# Binding IF-3: a minibinder, swap by swap

A phenylalanine sits on a helix beside an open strand edge in translation initiation factor IF-3 from Verrucomicrobiota. That patch of the target is the site for an 89-residue minibinder.

Target sequence: MRVILAATGQQLGVMKLSDAIRKAQEMGLDLVEVAASANPPVCRIVDFGKFKYEAAKHEKEKRNVSSKLKEIKFRVNIDEHDYETKMRHAEEFLDKGNKVRVQLQFRGREMAHQELGMQLMARVKTDLVTMAHVEMEPKLLGKSVTMTLAPLPQNKRKRNFSTDGDLPPLEDGDEDEEAAAEEEA

Starting binder: SNPAAELMRELYNESRGMSRREKKRLVRRKVRRLRRRYPVRLRRYDGHYEVELVDDGIRFVLIFYVGDGDNDDDFYIVYIRYRFAGDNQ

The two are predicted to dock like this:
């Protein structure tokens, strides 16, 4: 593996893993390999505390600039507080350059209220008009309605929902899907 | 050879076409299998995993994200930390 001293950028050459670990120890530092498609693998001798902080920051930034599809799930009878919370999440996803898939799944007696579901989707579309354009119009497929929103150019986005302080995590759907998938296995 | 690199290769090869939740299940299954051979510590953070194991006197710490996207639906590896297992730090 190729070894680089992170503080200076100096290349220390190609060596065996055990020799690289030993060299890092002699310097009172740590040997890390950043997951890149390098051949041979590139390792760095680093201050681990500093490296861990900086690596986590850089990976979060790379992830944030990557356009992804985020999903937000609604229920027909969502209350206003939960609606505003989900809309704050939607605006945050859009502001980071992600597309948002809005999904409303009817369950049990909710199927009798399809017109309310379509009204909710129209409300979401209207409430996000300053953040996104509709990439895929609301479409009923089976027991769910789905639409996809793509973010406007960054300089044209205007948030309508509060960005103050506490934004509770999304509770619905994401974790329930994981539990259901585990039971199938 | 390197069990952390082997785990990474298995996750990439087996995760093609999986949803994010299927990828999380794959990670748990792989860790359970590794625990038959190694003392493995698995920790989950906000959107990423830390897997620590020891083999042949070397301690490996693999940190990776579970991917969300269509174009880049692979696991994201942040880093592998290497130390001798005899060190207490």
């Amino acid at each position: 593996m190729r070894v680089i001293l992170a503080a200076t950028g100096q290349q220390l050459g190609v060596m065996k893993l055990s020799d690289a670990i030993r060299k890092a120890q002699e310097m009172g530092l740590d040997l890390v390999e950043v997951a890149a498609s390098a051949n041979p693998p590139v390792c760095r001798i680093v201050d681990f505390g500093k490296f861990k902080y900086e690596a986590a920051k850089h990976e979060k930034e790379k992830r944030n600039v990557s356009s992804k599809l985020k999903e937000i799930k609604f229920r027909v009878n969502i209350d206003e507080h939960d609606y505003e919370t989900k809309m704050r999440h939607a605006e945050e996803f859009l502001d980071k350059g992600n597309k948002v898939r809005v999904q409303l799944q009817f369950r049990g007696r909710e199927m009798a209220h399809q017109e309310l579901g379509m009204q909710l989707m129209a409300r979401v579309k209207t409430d996000l008009v300053t953040m996104a354009h509709v990439e895929m119009e609301p479409k009923l497929l089976g027991k769910s309605v789905t639409m996809t929103l793509a973010p406007l150019p960054q300089n044209k986005r205007k948030r309508n929902f509060s960005t103050d302080g506490d934004l509770p995590p999304l509770e619905d759907g994401d974790e329930d899907e994981e539990a259901a998938a585990e039971e199938e296995a | 050879s390197n069990p952390a690199a082997e785990l990474m290769r298995e996750l990439y090869n087996e995760s093609r076409g999986m949803s994010r939740r299927e990828k999380k299940r794959l990670v748990r299954r792989k860790v359970r299998r590794l625990r038959r051979r190694y003392p493995v510590r698995l920790r989950r953070y906000d959107g990423h995993y830390e897997v620590e194991l020891v083999d042949d006197g070397i301690r490996f710490v693999l940190i990776f994200y579970v991917g969300d996207g269509d174009n880049d639906d692979d696991f994201y590896i942040v880093y592998i930390r290497y130390r001798f297992a005899g060190d207490n730090q």

The binder's fourth strand pairs with the target's backbone at Leu31 and Glu33. Its side chains reach target Leu17 and Ile21 on one side, and Phe51 and that phenylalanine, Phe48, on the other.

All structures and binding changes here come from computation, with nothing measured at the bench. Each variant is built on and compared with the current lead, initially the starting binder.

## 1. K24R+R81E

What consequence would you predict for target engagement from K24R+R81E?

Prediction: Probably weaker engagement, so the starting binder stays.

Binder Arg81 forms a salt bridge with target Asp30 and leans on Phe48, while binder Lys24 only grazes target Glu175. The variant cannot be placed reliably. Glutamate may be repelled by Asp30, though the two swaps are not tested separately.

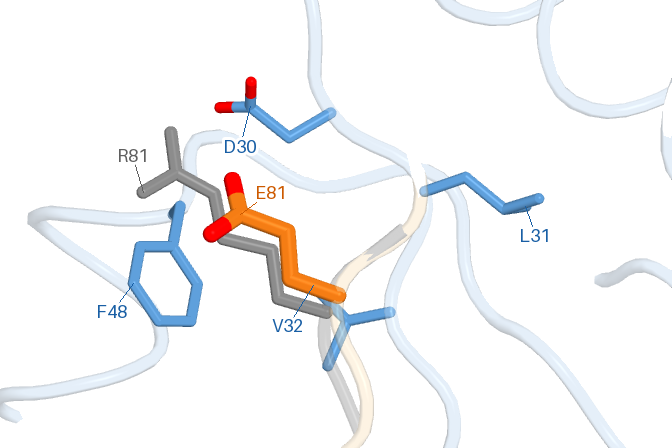
R81E near target Asp30, Val32 and Phe48, with the old side chain gray, the new one orange and target residues blue. Dashes in these pictures mark polar contacts in a single prediction; some don't hold up in repeat predictions, and the text doesn't count them.

## 2. Y79N+R83E

What does Y79N+R83E do to the binder's affinity for the target?

Prediction: It lowers the expected affinity, and both swaps are dropped.

Binder Tyr79 rests against target Phe48 and Phe51, and binder Arg83 pairs with target Asp30. No dependable complex emerges after the swaps. Small, polar asparagine plausibly covers the aromatic rings poorly, and glutamate replaces an attraction with like charges. Either could be responsible.

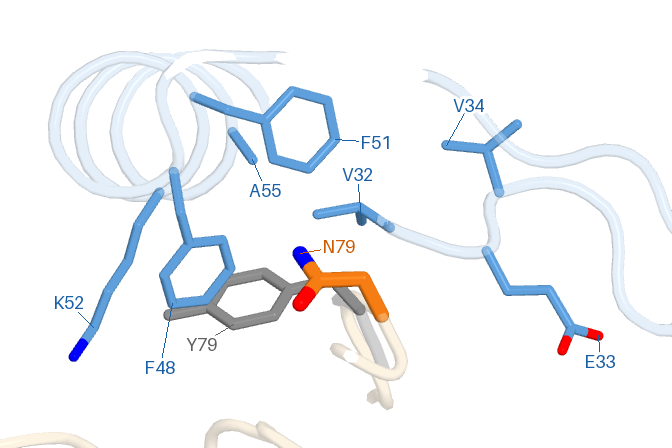
Y79N with target Val32, Val34, Phe48 and Phe51.

## 3. R28A+Y82P

If we make R28A+Y82P, do we lose affinity?

Prediction: Yes, modelled affinity falls. The current lead stands.

Binder Tyr82 nestles among target Leu17, Ile21, Leu31 and Glu33, hydrogen-bonding to Glu33 and, backbone to backbone, to Leu31. Proline lacks a backbone NH and may disrupt this pairing. Alanine also removes binder Arg28's salt bridge to target Glu182. The variant's position is uncertain, so both explanations are inferences.

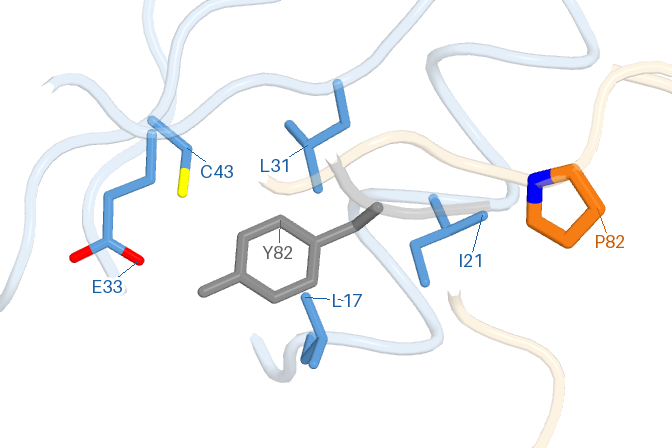
Y82P laid onto the earlier pose, with target Leu17, Ile21, Leu31 and Glu33.

## 4. R25E+Y82N

Could R25E+Y82N give the binder a tighter hold on the target?

Prediction: No, a looser hold is expected, and neither swap is kept.

Binder Arg25 lies against target Glu182, where another acid could be unwelcome. Asparagine at binder position 82 retains a backbone NH but probably cannot fill the tyrosine's largely hydrophobic niche. The variant finds no convincing placement.

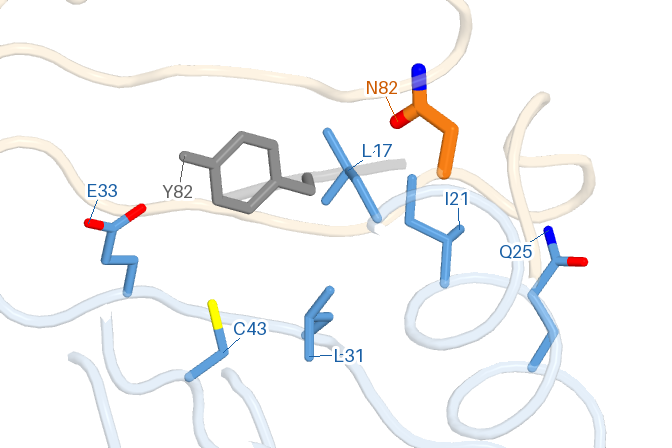
Y82N laid onto the earlier pose, with target Leu17, Ile21, Leu31 and Glu33.

## 5. I63F

Does the I63F variant hold on to the target more tightly?

Prediction: Seemingly yes, as modelled. It becomes the current lead.

Ile63, on the binder's third strand, has no consistent target partner. Phenylalanine there reaches target Phe48, and the binder adjusts its position. This lone swap earns the credit, probably because the larger ring spans a gap and buries more hydrophobic surface.

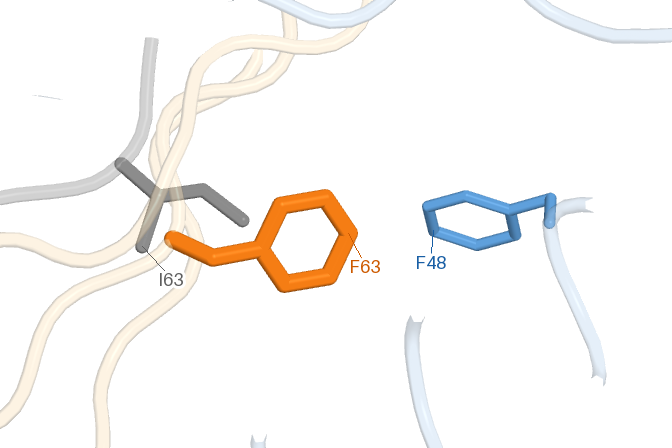
I63F beside target Phe48.

## 6. Y76I

What is your verdict on Y76I: a help, a hindrance, or neither for binding?

Prediction: A computed help. Y76I joins I63F in the current lead.

In a binder loop, Tyr76 lies against target Lys62, whereas isoleucine meets Glu59. As the binder resettles, its Arg81 trades the salt bridge with target Asp30 for packing against Asp30 and Val32. The benefit may come from the overall fit, since isoleucine has no special chemical match with glutamate.

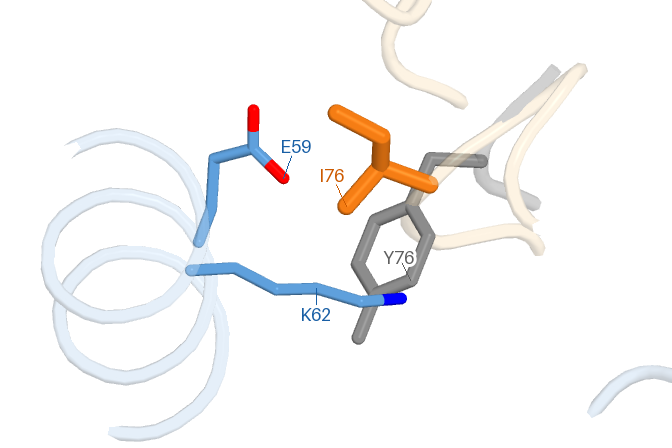
Y76I with target Glu59 and Lys62, the old binder laid onto the new pose.

## 7. I77W+I80Y

How would you expect I77W+I80Y to affect target engagement?

Prediction: Probably far weaker engagement. Both swaps are discarded.

Binder Ile77 touches target Glu59, and binder Ile80 pairs its backbone with target Glu33. In the shifted complex, Trp77 has no lasting contact and Tyr80 merely brushes the target strand. Binder Arg81 also leaves target Val32. The bulkier rings may pry the paired strands apart.

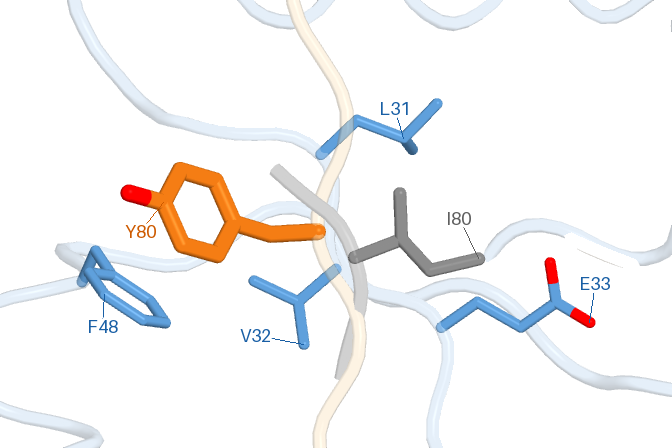
I80Y with target Leu31, Val32, Glu33 and Phe48, the old binder laid onto the new pose.

## 8. I77V+Y82W

What does I77V+Y82W do to affinity?

Prediction: It sharply lowers computed affinity, leaving the current lead unchanged.

Valine shortens the binder side chain facing target Glu59. Tryptophan keeps binder position 82 aromatic, but lacks tyrosine's hydroxyl and may be too broad for the niche by target Leu17 and Ile21. There is no trustworthy arrangement to inspect, and either swap could contribute.

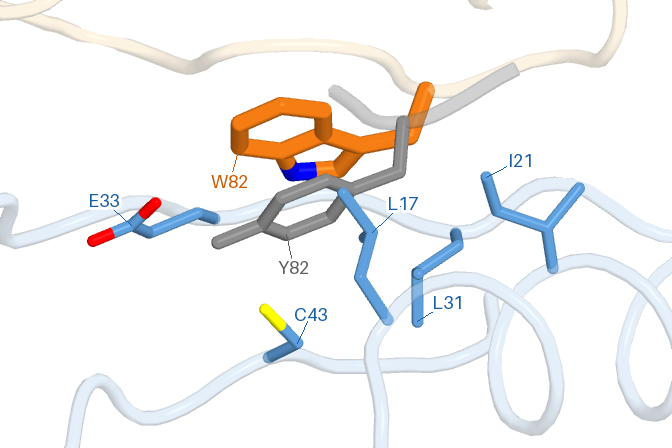
Y82W among target Leu17, Ile21, Leu31 and Glu33.

## 9. R81Y

If we make R81Y, do we lose affinity?

Prediction: Yes, predicted affinity falls, so Arg81 stays.

Binder Arg81 lies across target Asp30, Val32 and Phe48. Tyrosine keeps Asp30 and Phe48, adds a hydrogen bond to Asp30 and gives up Val32. The binder moves, bringing its Tyr79 against target Ala55. These contacts do not clearly explain the decline.

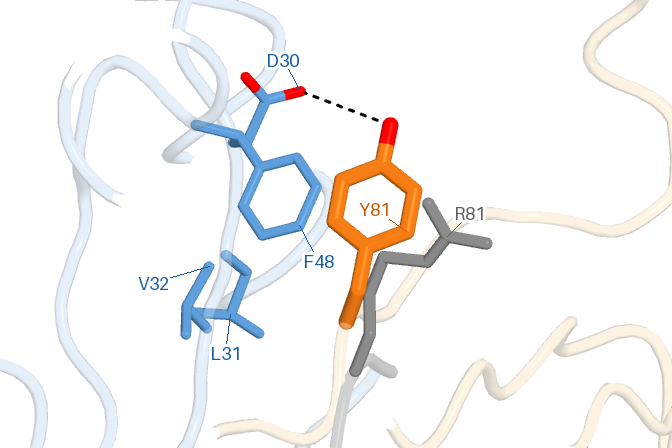
R81Y with target Asp30, Val32 and Phe48.

## 10. I76V+Y79F

Could I76V+Y79F give the binder a tighter hold?

Prediction: No, the modelled hold stays similar, and the swaps are not adopted.

Binder Val76 still meets target Glu59. Binder Phe79 keeps target Phe48 and Phe51 and, with some repositioning, also reaches Val32 and Val34. Together with the asparagine variant, this suggests that the ring at position 79 matters more than its hydroxyl.

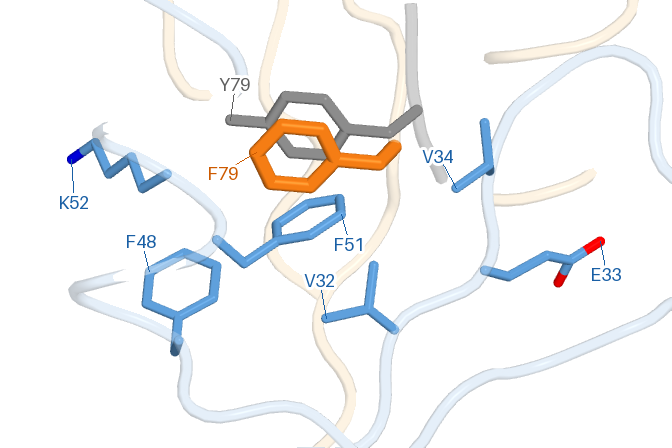
Y79F with target Val32, Val34, Phe48 and Phe51.

## 11. M18Q+F60S

Does the M18Q+F60S variant grip the target more tightly?

Prediction: Seemingly yes, by computation. Both swaps enter the current lead.

Binder Met18, in a loop, makes a backbone hydrogen bond to target Arg101, while Phe60, on the binder's third strand, skims target Leu17. Neither replacement keeps a regular contact. The binder shifts, its Tyr65 gaining a hydrogen bond to target Arg63 and its Arg81 losing target Val32. The gain appears indirect and cannot be assigned to either swap.

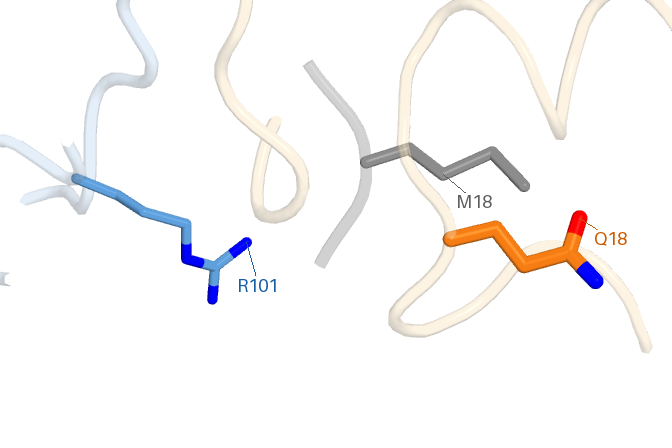
M18Q beside target Arg101.

## 12. V78P

Is V78P a help, a hindrance, or neither for binding?

Prediction: Neither, really, as modelled. Val78 is retained.

Both residues at this position on the binder's fourth strand touch target Ala35 and hydrogen-bond with it backbone to backbone. Proline can still accept a bond through its carbonyl, which may explain the tolerance. As the complex adjusts, binder Glu50 gains a salt bridge to target Lys52, and binder Ile77 leaves target Glu59.

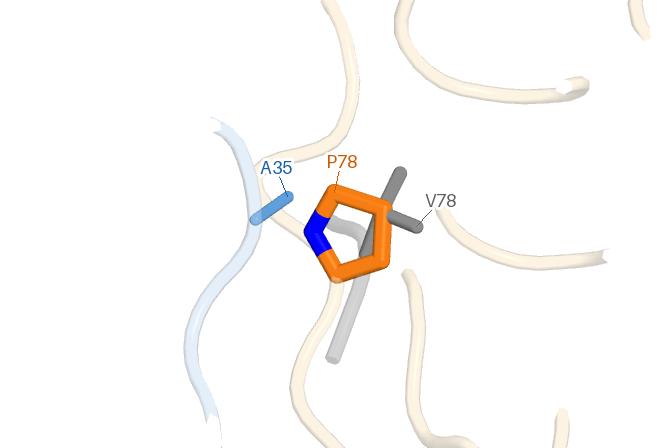
V78P beside target Ala35.

## 13. I58V+Y82M

What would you predict for target engagement after I58V+Y82M?

Prediction: Probably much weaker engagement. The current lead remains.

Binder Ile58, on the third strand, shares target Leu17 and Ile21 with binder Tyr82. Valine has less reach, and flexible methionine offers neither ring nor hydroxyl. The variant has no reliable docking position, perhaps because the swaps together thin the cover over this patch.

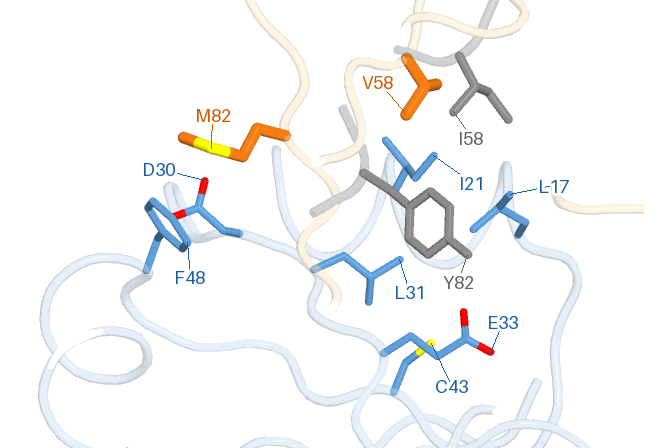
Y82M and I58V with target Leu17, Ile21, Leu31 and Glu33.

## 14. N71W

What does N71W do to the binder's affinity?

Prediction: Nothing meaningful; expected affinity holds steady. Asn71 stays.

In a binder loop, Asn71 touches target Leu69 and hydrogen-bonds to its backbone. Tryptophan finds no stable partner as the binder shifts. The lost contact seems dispensable, perhaps because water can satisfy the same polar groups.

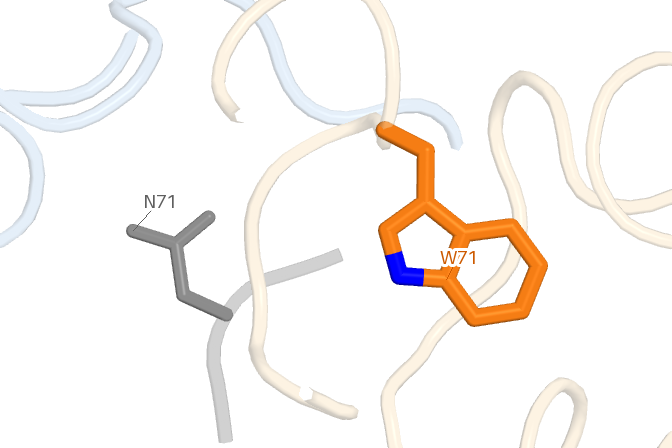
N71W, the old binder laid onto the new pose, with no target residue near enough to draw.

## 15. Y12F

If we make Y12F, do we lose affinity?

Prediction: No, computed affinity is kept, but the swap is not carried forward.

On the binder's first helix, either ring rests on target Ala35, despite some movement of the complex. The hydroxyl appears to add little against this small, nonpolar side chain.

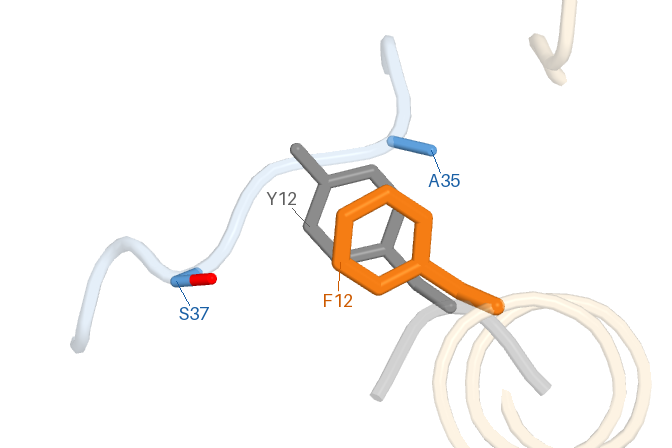
Y12F with target Ala35 and Ser37.

## What this target wants from a binder

The best design in the series is variant 11, carrying M18Q+F60S+I63F+Y76I. It is predicted to bind far better than the start, with a confidently modelled interface.

Final binder: SNPAAELMRELYNESRGQSRREKKRLVRRKVRRLRRRYPVRLRRYDGHYEVELVDDGIRSVLFFYVGDGDNDDDFIIVYIRYRFAGDNQ

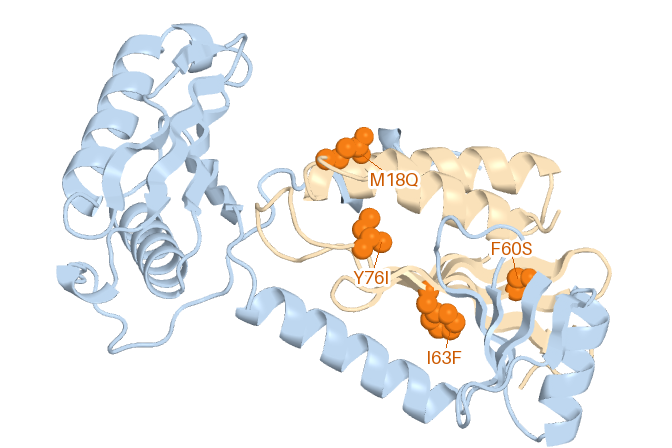
The final complex, with the target pale blue, the binder pale orange and side chains that differ from the start as orange spheres.

The predictions favor a binder strand whose positions 78, 80 and 82 pair with the backbone of target Ala35, Glu33 and Leu31. On one side, binder Tyr82 and Ile58 cover target Leu17 and Ile21, with binder Phe84 alongside. On the other, they favor aromatic rings around target Phe48: phenylalanine at binder position 63, and tyrosine or phenylalanine at 79. Arginine is the preferred residue among those tried at binder positions 81 and 83, beside target Asp30, and a compact, branched side chain suits binder position 76.

The predictions disfavor tyrosine at binder position 81. They also argue against replacing binder Tyr82, placing acids near target Asp30, putting a small polar residue at binder position 79, or crowding 77 and 80 with large rings, although each of these cautions rests on paired swaps.